An isoleucine at the very tip of the target's chain marks this mostly helical site on a NERD domain-containing protein from Lactobacillus.

Target sequence: MTVLENFINHQADPKLPGFLSNSIKKGYSSFNEFVKREPELQLYESRNVYGYLRHIFIDIILKRDAHNSGIDLKVKTREIPENGYTYLVIEHKNCIITVHKTSLKNSLPAKAVNRTMRSKINNGIPNIDLQLSLFENPPLEKEQIKTGQIYLMVTYGGSHYKLEYVNLGMPNDGVTRWLDIKNITNSLTTTEDVSETEQAQINLEFQNEVKRMLEREKKNGGQI

Starting minibinder, 63 residues: SVDDLSPAERAEYFRRKQNRQILARVLRRLAEASPGGDPELLEFLDELDAETDAEYFARFLRR

Structure prediction before any mutation:
């Protein structure tokens, strides 16, 4: 049993994989409903912003669903200073989780300073069975897994309108390979629909976030 | 000027400029569709539209 398997099966709230997968599915569904109703987003050139806008919908839904999930989650928004991009950091038990779109089912997300720094949490975690590594009983050090923390990434993707995969993966230190990765897509595939009332609330939050992004871009040079 | 940028930087400049325009048009539609019209948002969008290409380019260089 790997470190990731041990976390999922024995440490994490059993609802955690379903929460993550379902929130991503709702983000795709909610964004697709929004796009259908927006003439400016029907233009071919508008497809350049789809991935970025969908990310905003996913973040809104993760925050909303985390609040309502009954899972002991802390969801924090962080900003990249150079460009004003925001991303979520989800904390559960000893685990820190970030969320990323990838181009292929099992690929790593693009390198970034924040991911590379957080991946150092995983320094010294073996990519083999945890029980095998315990036979060696090495002395505890600050960088060993026995300090309690792990870093995981949710990755997702597929065609530009259809979500095809959601994974929960443990990167190595430096984010050059997966120590372990689990497909969590199928946990709640049939429950992704968002009510009209919920969609209207999500659309208002989205409008406010896009306004804040444009304000930051105008004043501070953030990326859109 | 924009012509002094490398091909990669010039592509990024026009991509960001186009994305900004698309997002601003989406927000304007949403503001106009709101009950009451959301005049504060429309005023911000008017200020954004008033930015010249030279002003926007200067901000791009400082990114």
């Amino acid at each position: 049993m790997t470190v990731l398997e041990n976390f999922i099966n024995h440490q994490a709230d059993p609802k955690l994989p379903g929460f993550l997968s379902n929130s991503i599915k709702k983000g795709y569904s909610s964004f697709n409903e929004f796009v259908k109703r927006e003439p400016e987003l029907q233009l071919y050139e508008s497809r350049n912003v789809y991935g970025y806008l969908r990310h905003i919908f996913i973040d809104i839904i993760l925050k909303r669903d985390a609040h309502n999930s009954g899972i002991d989650l802390k969801v924090k928004t962080r900003e990249i200073p150079e460009n004003g991009y925001t991303y979520l950091v989800i904390e559960h038990k000893n685990c820190i989780i970030t969320v990323h779109k990838t181009s292929l089912k099992n690929s790593l997300p693009a390198k970034a300073v924040n991911r590379t720094m957080r991946s150092k949490i995983n320094n010294g975690i073996p990519n083999i069975d945890l029980q095998l590594s315990l036979f060696e009983n090495p002395p505890l050090e600050k960088e060993q897994i026995k300090t309690g923390q792990i870093y995981l990434m949710v990755t997702y993707g597929g065609s530009h309108y259809k979500l095809e995969y959601v994974n929960l993966g443990m990167p190595n230190d430096g984010v050059t390979r997966w120590l372990d990765i689990k497909n969590i897509t199928n946990s709640l595939t049939t429950t992704e629909d968002v009510s009209e009332t919920e969609q209207a609330q999500i659309n208002l939050e989205f409008q406010n976030e896009v306004k804040r992004m444009l304000e930051r871009e105008k004043k501070n040079g953030g990326q859109i | 000027s924009v012509d002094d940028l490398s091909p990669a930087e010039r592509a990024e400049y026009f991509r960001r400029k186009q994305n900004r325009q698309i997002l601003a048009r989406v927000l304007r539609r949403l503001a106009e569709a709101s009950p009451g019209g959301d005049p504060e948002l429309l005023e911000f969008l008017d200020e954004l539209d008033a930015e010249t290409d030279a002003e926007y380019f200067a901000r791009f260089l400082r990114r």

The binder's first helix makes most of the contacts, while its other two meet the target's last helix. Every structure and effect on binding here comes from calculation, not experiment. Each trial mutates the template, the best design so far, and only favored mutations carry forward.

## Trial 1

What does Q18S+R29I do to the first helix?

Prediction: The pair is disfavored by the calculation. Binder Arg29 forms a salt bridge with target Glu38, whereas Ile29 only rests against Glu40. Ser18 hydrogen-bonds to target Arg47 instead of Asn48. The site's acidic edge may prefer a positive partner.

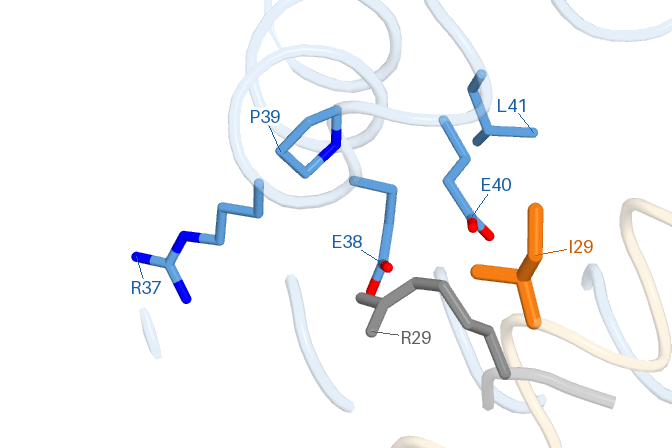
R29I near target Glu38, Pro39 and Glu40, with the old side chain gray, the new one orange and the target blue. These views use one predicted model apiece and draw its polar contacts as dashes; the text counts only contacts that most of the models share.

## Trial 2

How does E12D+R59E fare?

Prediction: The calculation is about indifferent. Asp12 makes no lasting contact. Binder position 59 trades a salt bridge with target Glu217 for one with Lys218, so either charge can apparently find a partner.

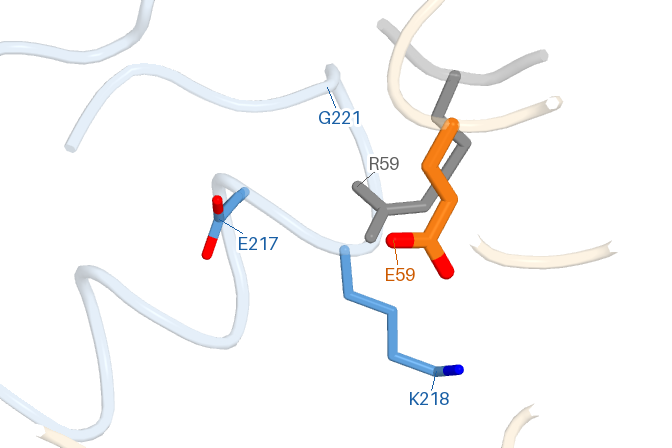
R59E beside target Glu217 and Lys218.

## Trial 3

What happens when L23F+L27T replaces two leucines?

Prediction: This is strongly disfavored. Binder Phe23 reaches additional target residues, including Tyr52 and Met213, but loses Leu214. Thr27 gives up leucine's packing against target Gln207, Val210 and Lys211, perhaps being too short and polar.

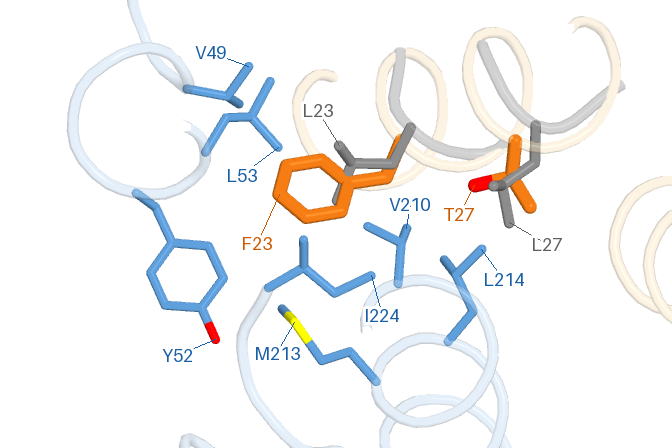
L23F+L27T among target Tyr52, Val210, Met213 and Leu214.

## Trial 4

What follows from R20A+A24M?

Prediction: The calculation disfavors it. Binder Ala20 loses arginine's salt bridge to target Glu217 and most contact with Ile224. Met24, like the alanine before it, only grazes target Leu214 and seems to offer little compensation.

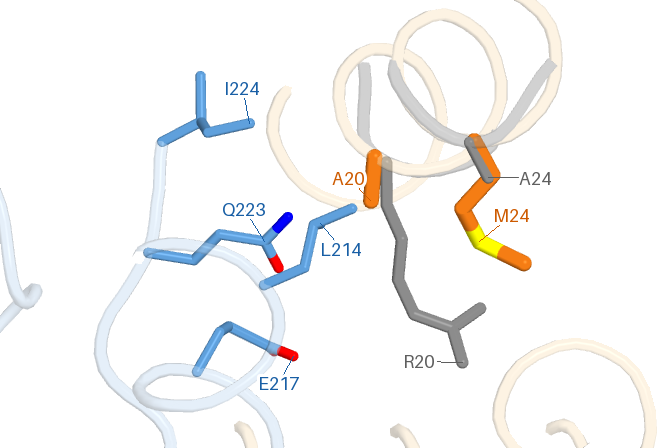
R20A+A24M near target Leu214, Glu217 and Ile224.

## Trial 5

Does shortening two side chains with R16S+L23V matter?

Prediction: Little changes. Binder Val23 leaves target Leu53 and Val210 but keeps Leu214 and Ile224 and adds Val49. Ser16 loses the hydrogen bond to target Gln223, while binder Glu12 gains one, possibly offsetting it.

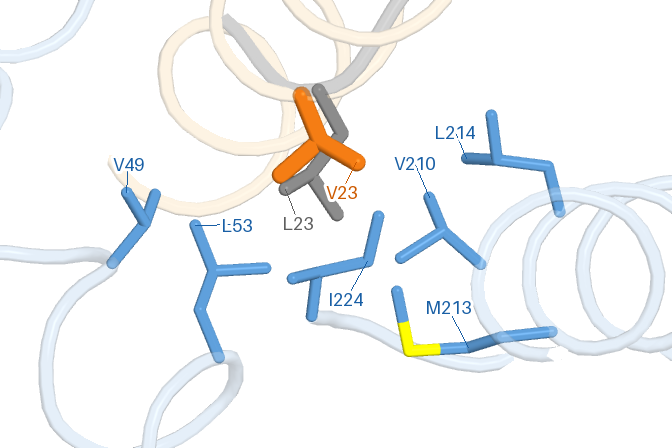
L23V among target Val49, Leu214 and Ile224.

## Trial 6

What do two tyrosines, R15Y+F44Y, bring?

Prediction: They are heavily disfavored by the calculation. Binder Tyr15 hydrogen-bonds to the target backbone at Asn48, and Tyr44 at Leu214 and Glu215. Phe44's packing against target Lys211 disappears, but the contacts do not readily explain so large a drop.

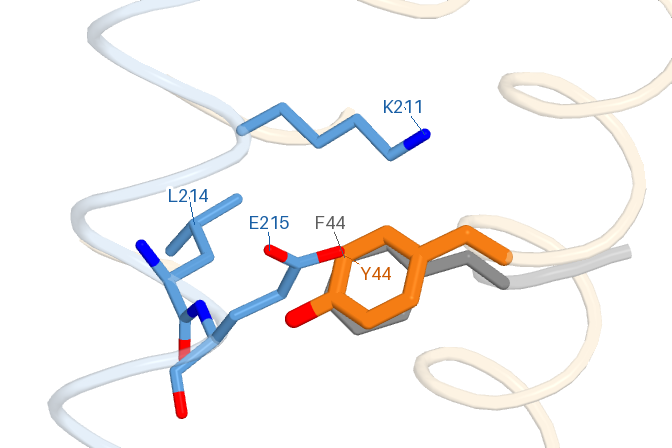
F44Y beside target Lys211, Leu214 and Glu215.

## Trial 7

How does R20K+V26L compare with the template?

Prediction: It is favored by the calculation and becomes the template. Binder Leu26 keeps valine's contacts with target Phe34 and Leu41 and adds Glu38 and Phe206. Filling this largely nonpolar patch may outweigh the loss of position 20's salt bridge to target Glu217.

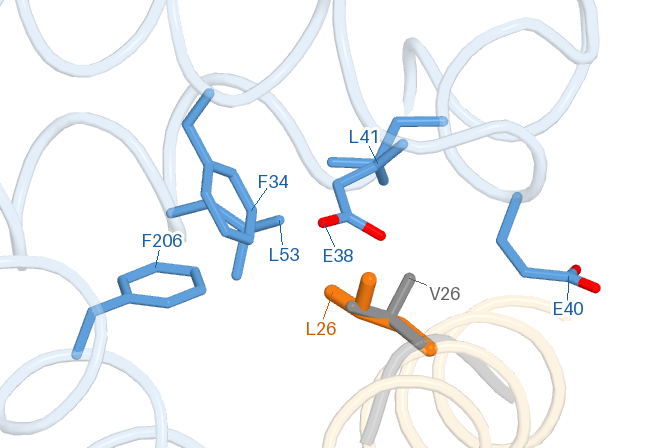
V26L among target Phe34, Glu38, Leu41 and Phe206.

## Trial 8

What comes of adding bulk with L30F+A31L?

Prediction: The result is disfavored. Binder Phe30 adds target Phe206 to leucine's partners, Phe34 and Gln207, while Leu31 finds no stable partner. Binder residues 15, 20 and 23 lose contacts, suggesting the helix shifts.

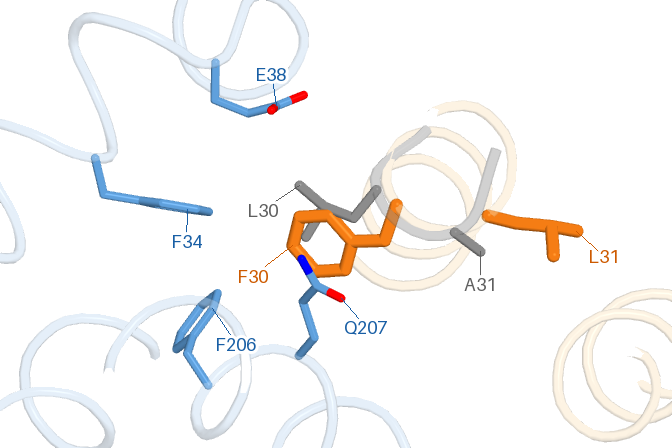
L30F+A31L near target Phe34, Phe206 and Gln207.

## Trial 9

And if one leucine shrinks while another grows, in L30V+L41Y?

Prediction: The calculation strongly disfavors this. Binder Val30 no longer reaches target Phe34, and binder Tyr41 keeps target Lys211 but loses Gln207. Either loss of packing could contribute.

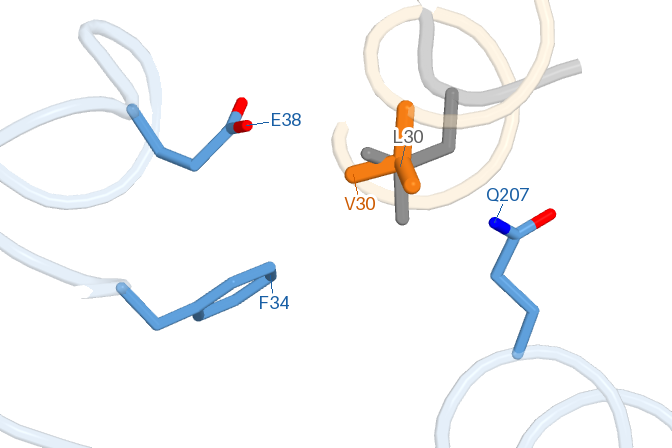
L30V near target Phe34 and Gln207.

## Trial 10

Where does N19S+L27H lead?

Prediction: It is disfavored by a wide margin. Binder Ser19 loses asparagine's packing and its hydrogen bond to the backbone of target Ile224. His27 retains target Val210 and Leu214 but drops Gln207 and Lys211. Like threonine, it may be too polar here.

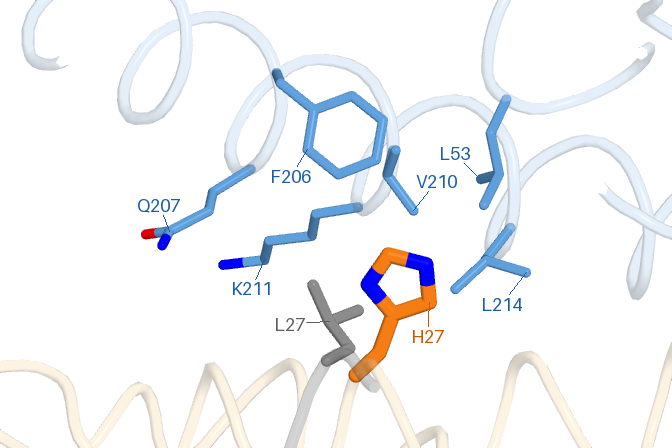
L27H among target Gln207, Val210, Lys211 and Leu214.

## Trial 11

What is the effect of K20G+L23F?

Prediction: These mutations are disfavored by the calculation. Binder Phe23 adds target Tyr52 and Met213, while Gly20 loses lysine's packing against Ile224. Glycine may loosen the helix, or the ring may crowd the interface.

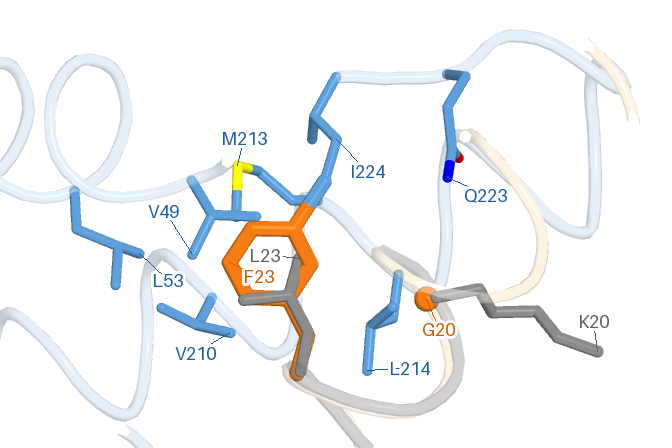
K20G+L23F near target Val49, Met213 and Ile224.

## Trial 12

What about D38N+L48F, in a loop and the second helix?

Prediction: The calculation favors the pair, and both join the template. Binder Asn38, like aspartate, only brushes target Gln207. Phe48 keeps leucine's target partners, Leu214 and Lys218, and Phe44 gains Lys211. The broader ring may cover these side chains better, though the contacts leave the cause uncertain.

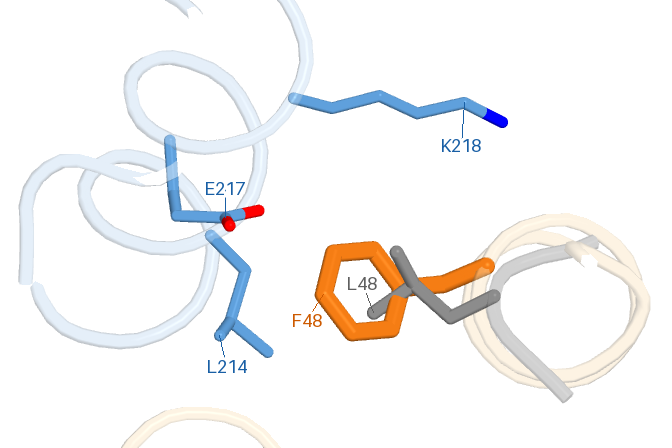
L48F beside target Leu214 and Lys218.

## Trial 13

How is L30F+F44E received?

Prediction: It is sharply disfavored. Binder Phe30 meets the same target residues as leucine. Glu44 forms a salt bridge with target Lys211 but abandons phenylalanine's packing and sits near the negative Glu215. Lost nonpolar cover and repulsion are plausible costs.

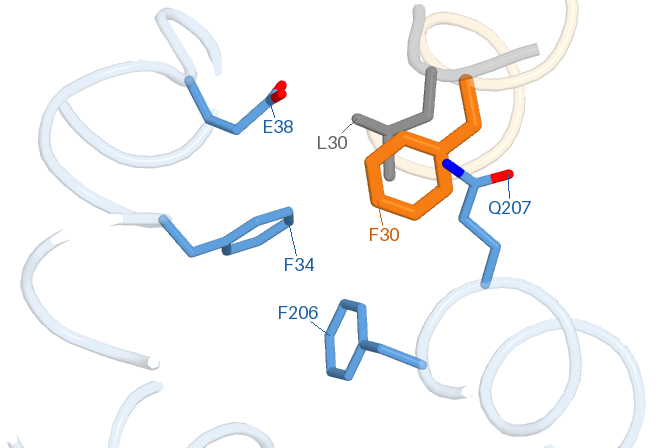
L30F near target Phe34, Phe206 and Gln207.

## Trial 14

What does trimming two side chains with Q21N+L41V do?

Prediction: Favored by the calculation, this becomes the template. Binder position 21 makes no steady contact either way, and Val41 only skims target Lys211, which leucine packs against. Binder Ser34 and Asn38 gain hydrogen bonds to target Gln207, perhaps because valine lets their loop approach.

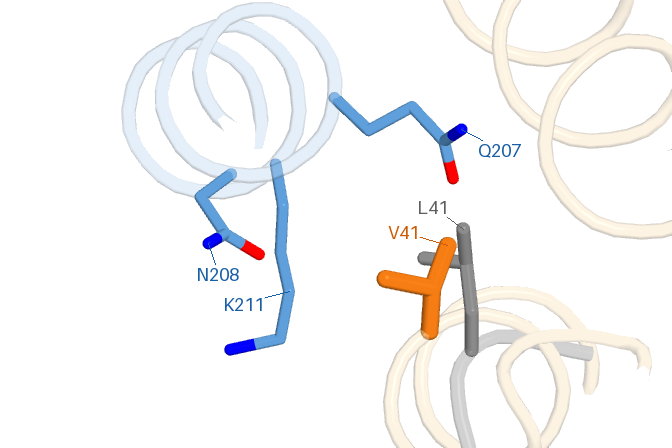
Binder L41V near target Gln207, Asn208 and Lys211.

## Trial 15

How does L26M+R59Q turn out?

Prediction: The calculation disfavors it. Binder Met26 touches more of the target than leucine, adding residues such as Leu53 and Val210, but Gln59 loses arginine's salt bridge and backbone hydrogen bond to target Glu217. The missing charge or methionine's flexibility could be responsible.

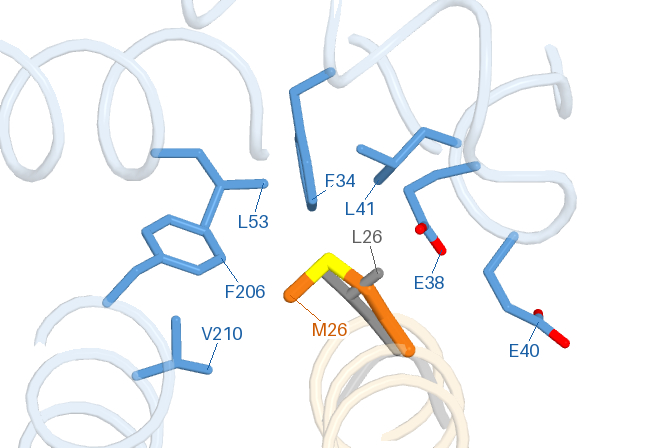
L26M among target Phe34, Leu53, Phe206 and Val210.

## What the predictions favor

The best design comes from trial 14. It carries R20K+Q21N+V26L+D38N+L41V+L48F, is strongly favored over the start, and has a confidently predicted interface.

Final sequence: SVDDLSPAERAEYFRRKQNKNILARLLRRLAEASPGGNPEVLEFLDEFDAETDAEYFARFLRR

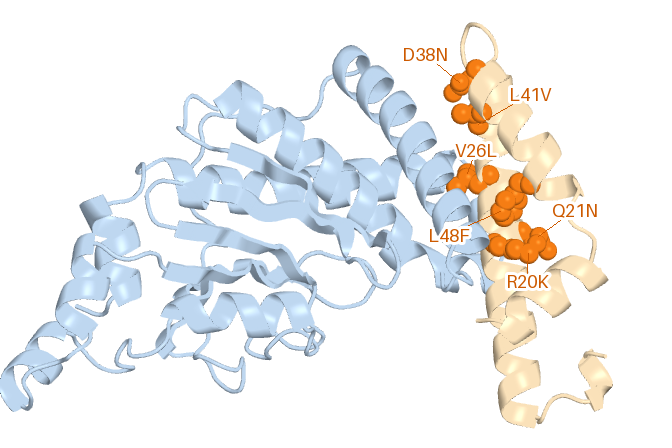
The final complex, with the target pale blue, the binder pale orange and mutated side chains as orange spheres.

Because mutations come in pairs, preferences at single positions are inferences. The predictions favor an aliphatic stripe on the binder's first helix: leucines at 23, 26, 27 and 30, facing target Phe34, Leu53, Phe206, Val210 and Leu214, with valine tolerated at 23. On the second helix, they favor phenylalanines at 44 and 48 over target Leu214 and the nearby lysines, and a small valine at 41.

Around this core, the favored binder is polar. Arg25 and Arg29 pair with target Glu40 and Glu38, Asn19 bonds to the terminal Ile224, and Ser34 and Asn38 bond to target Gln207. Binder position 20 appears to suit a long basic side chain, and 59 either charge.

The predictions argue against designs with phenylalanine at 23 or 30, valine at 30, polar residues at 27, tyrosine or glutamate at 44, or tiny residues at 20. Extra contacts alone do not ensure stronger predicted binding.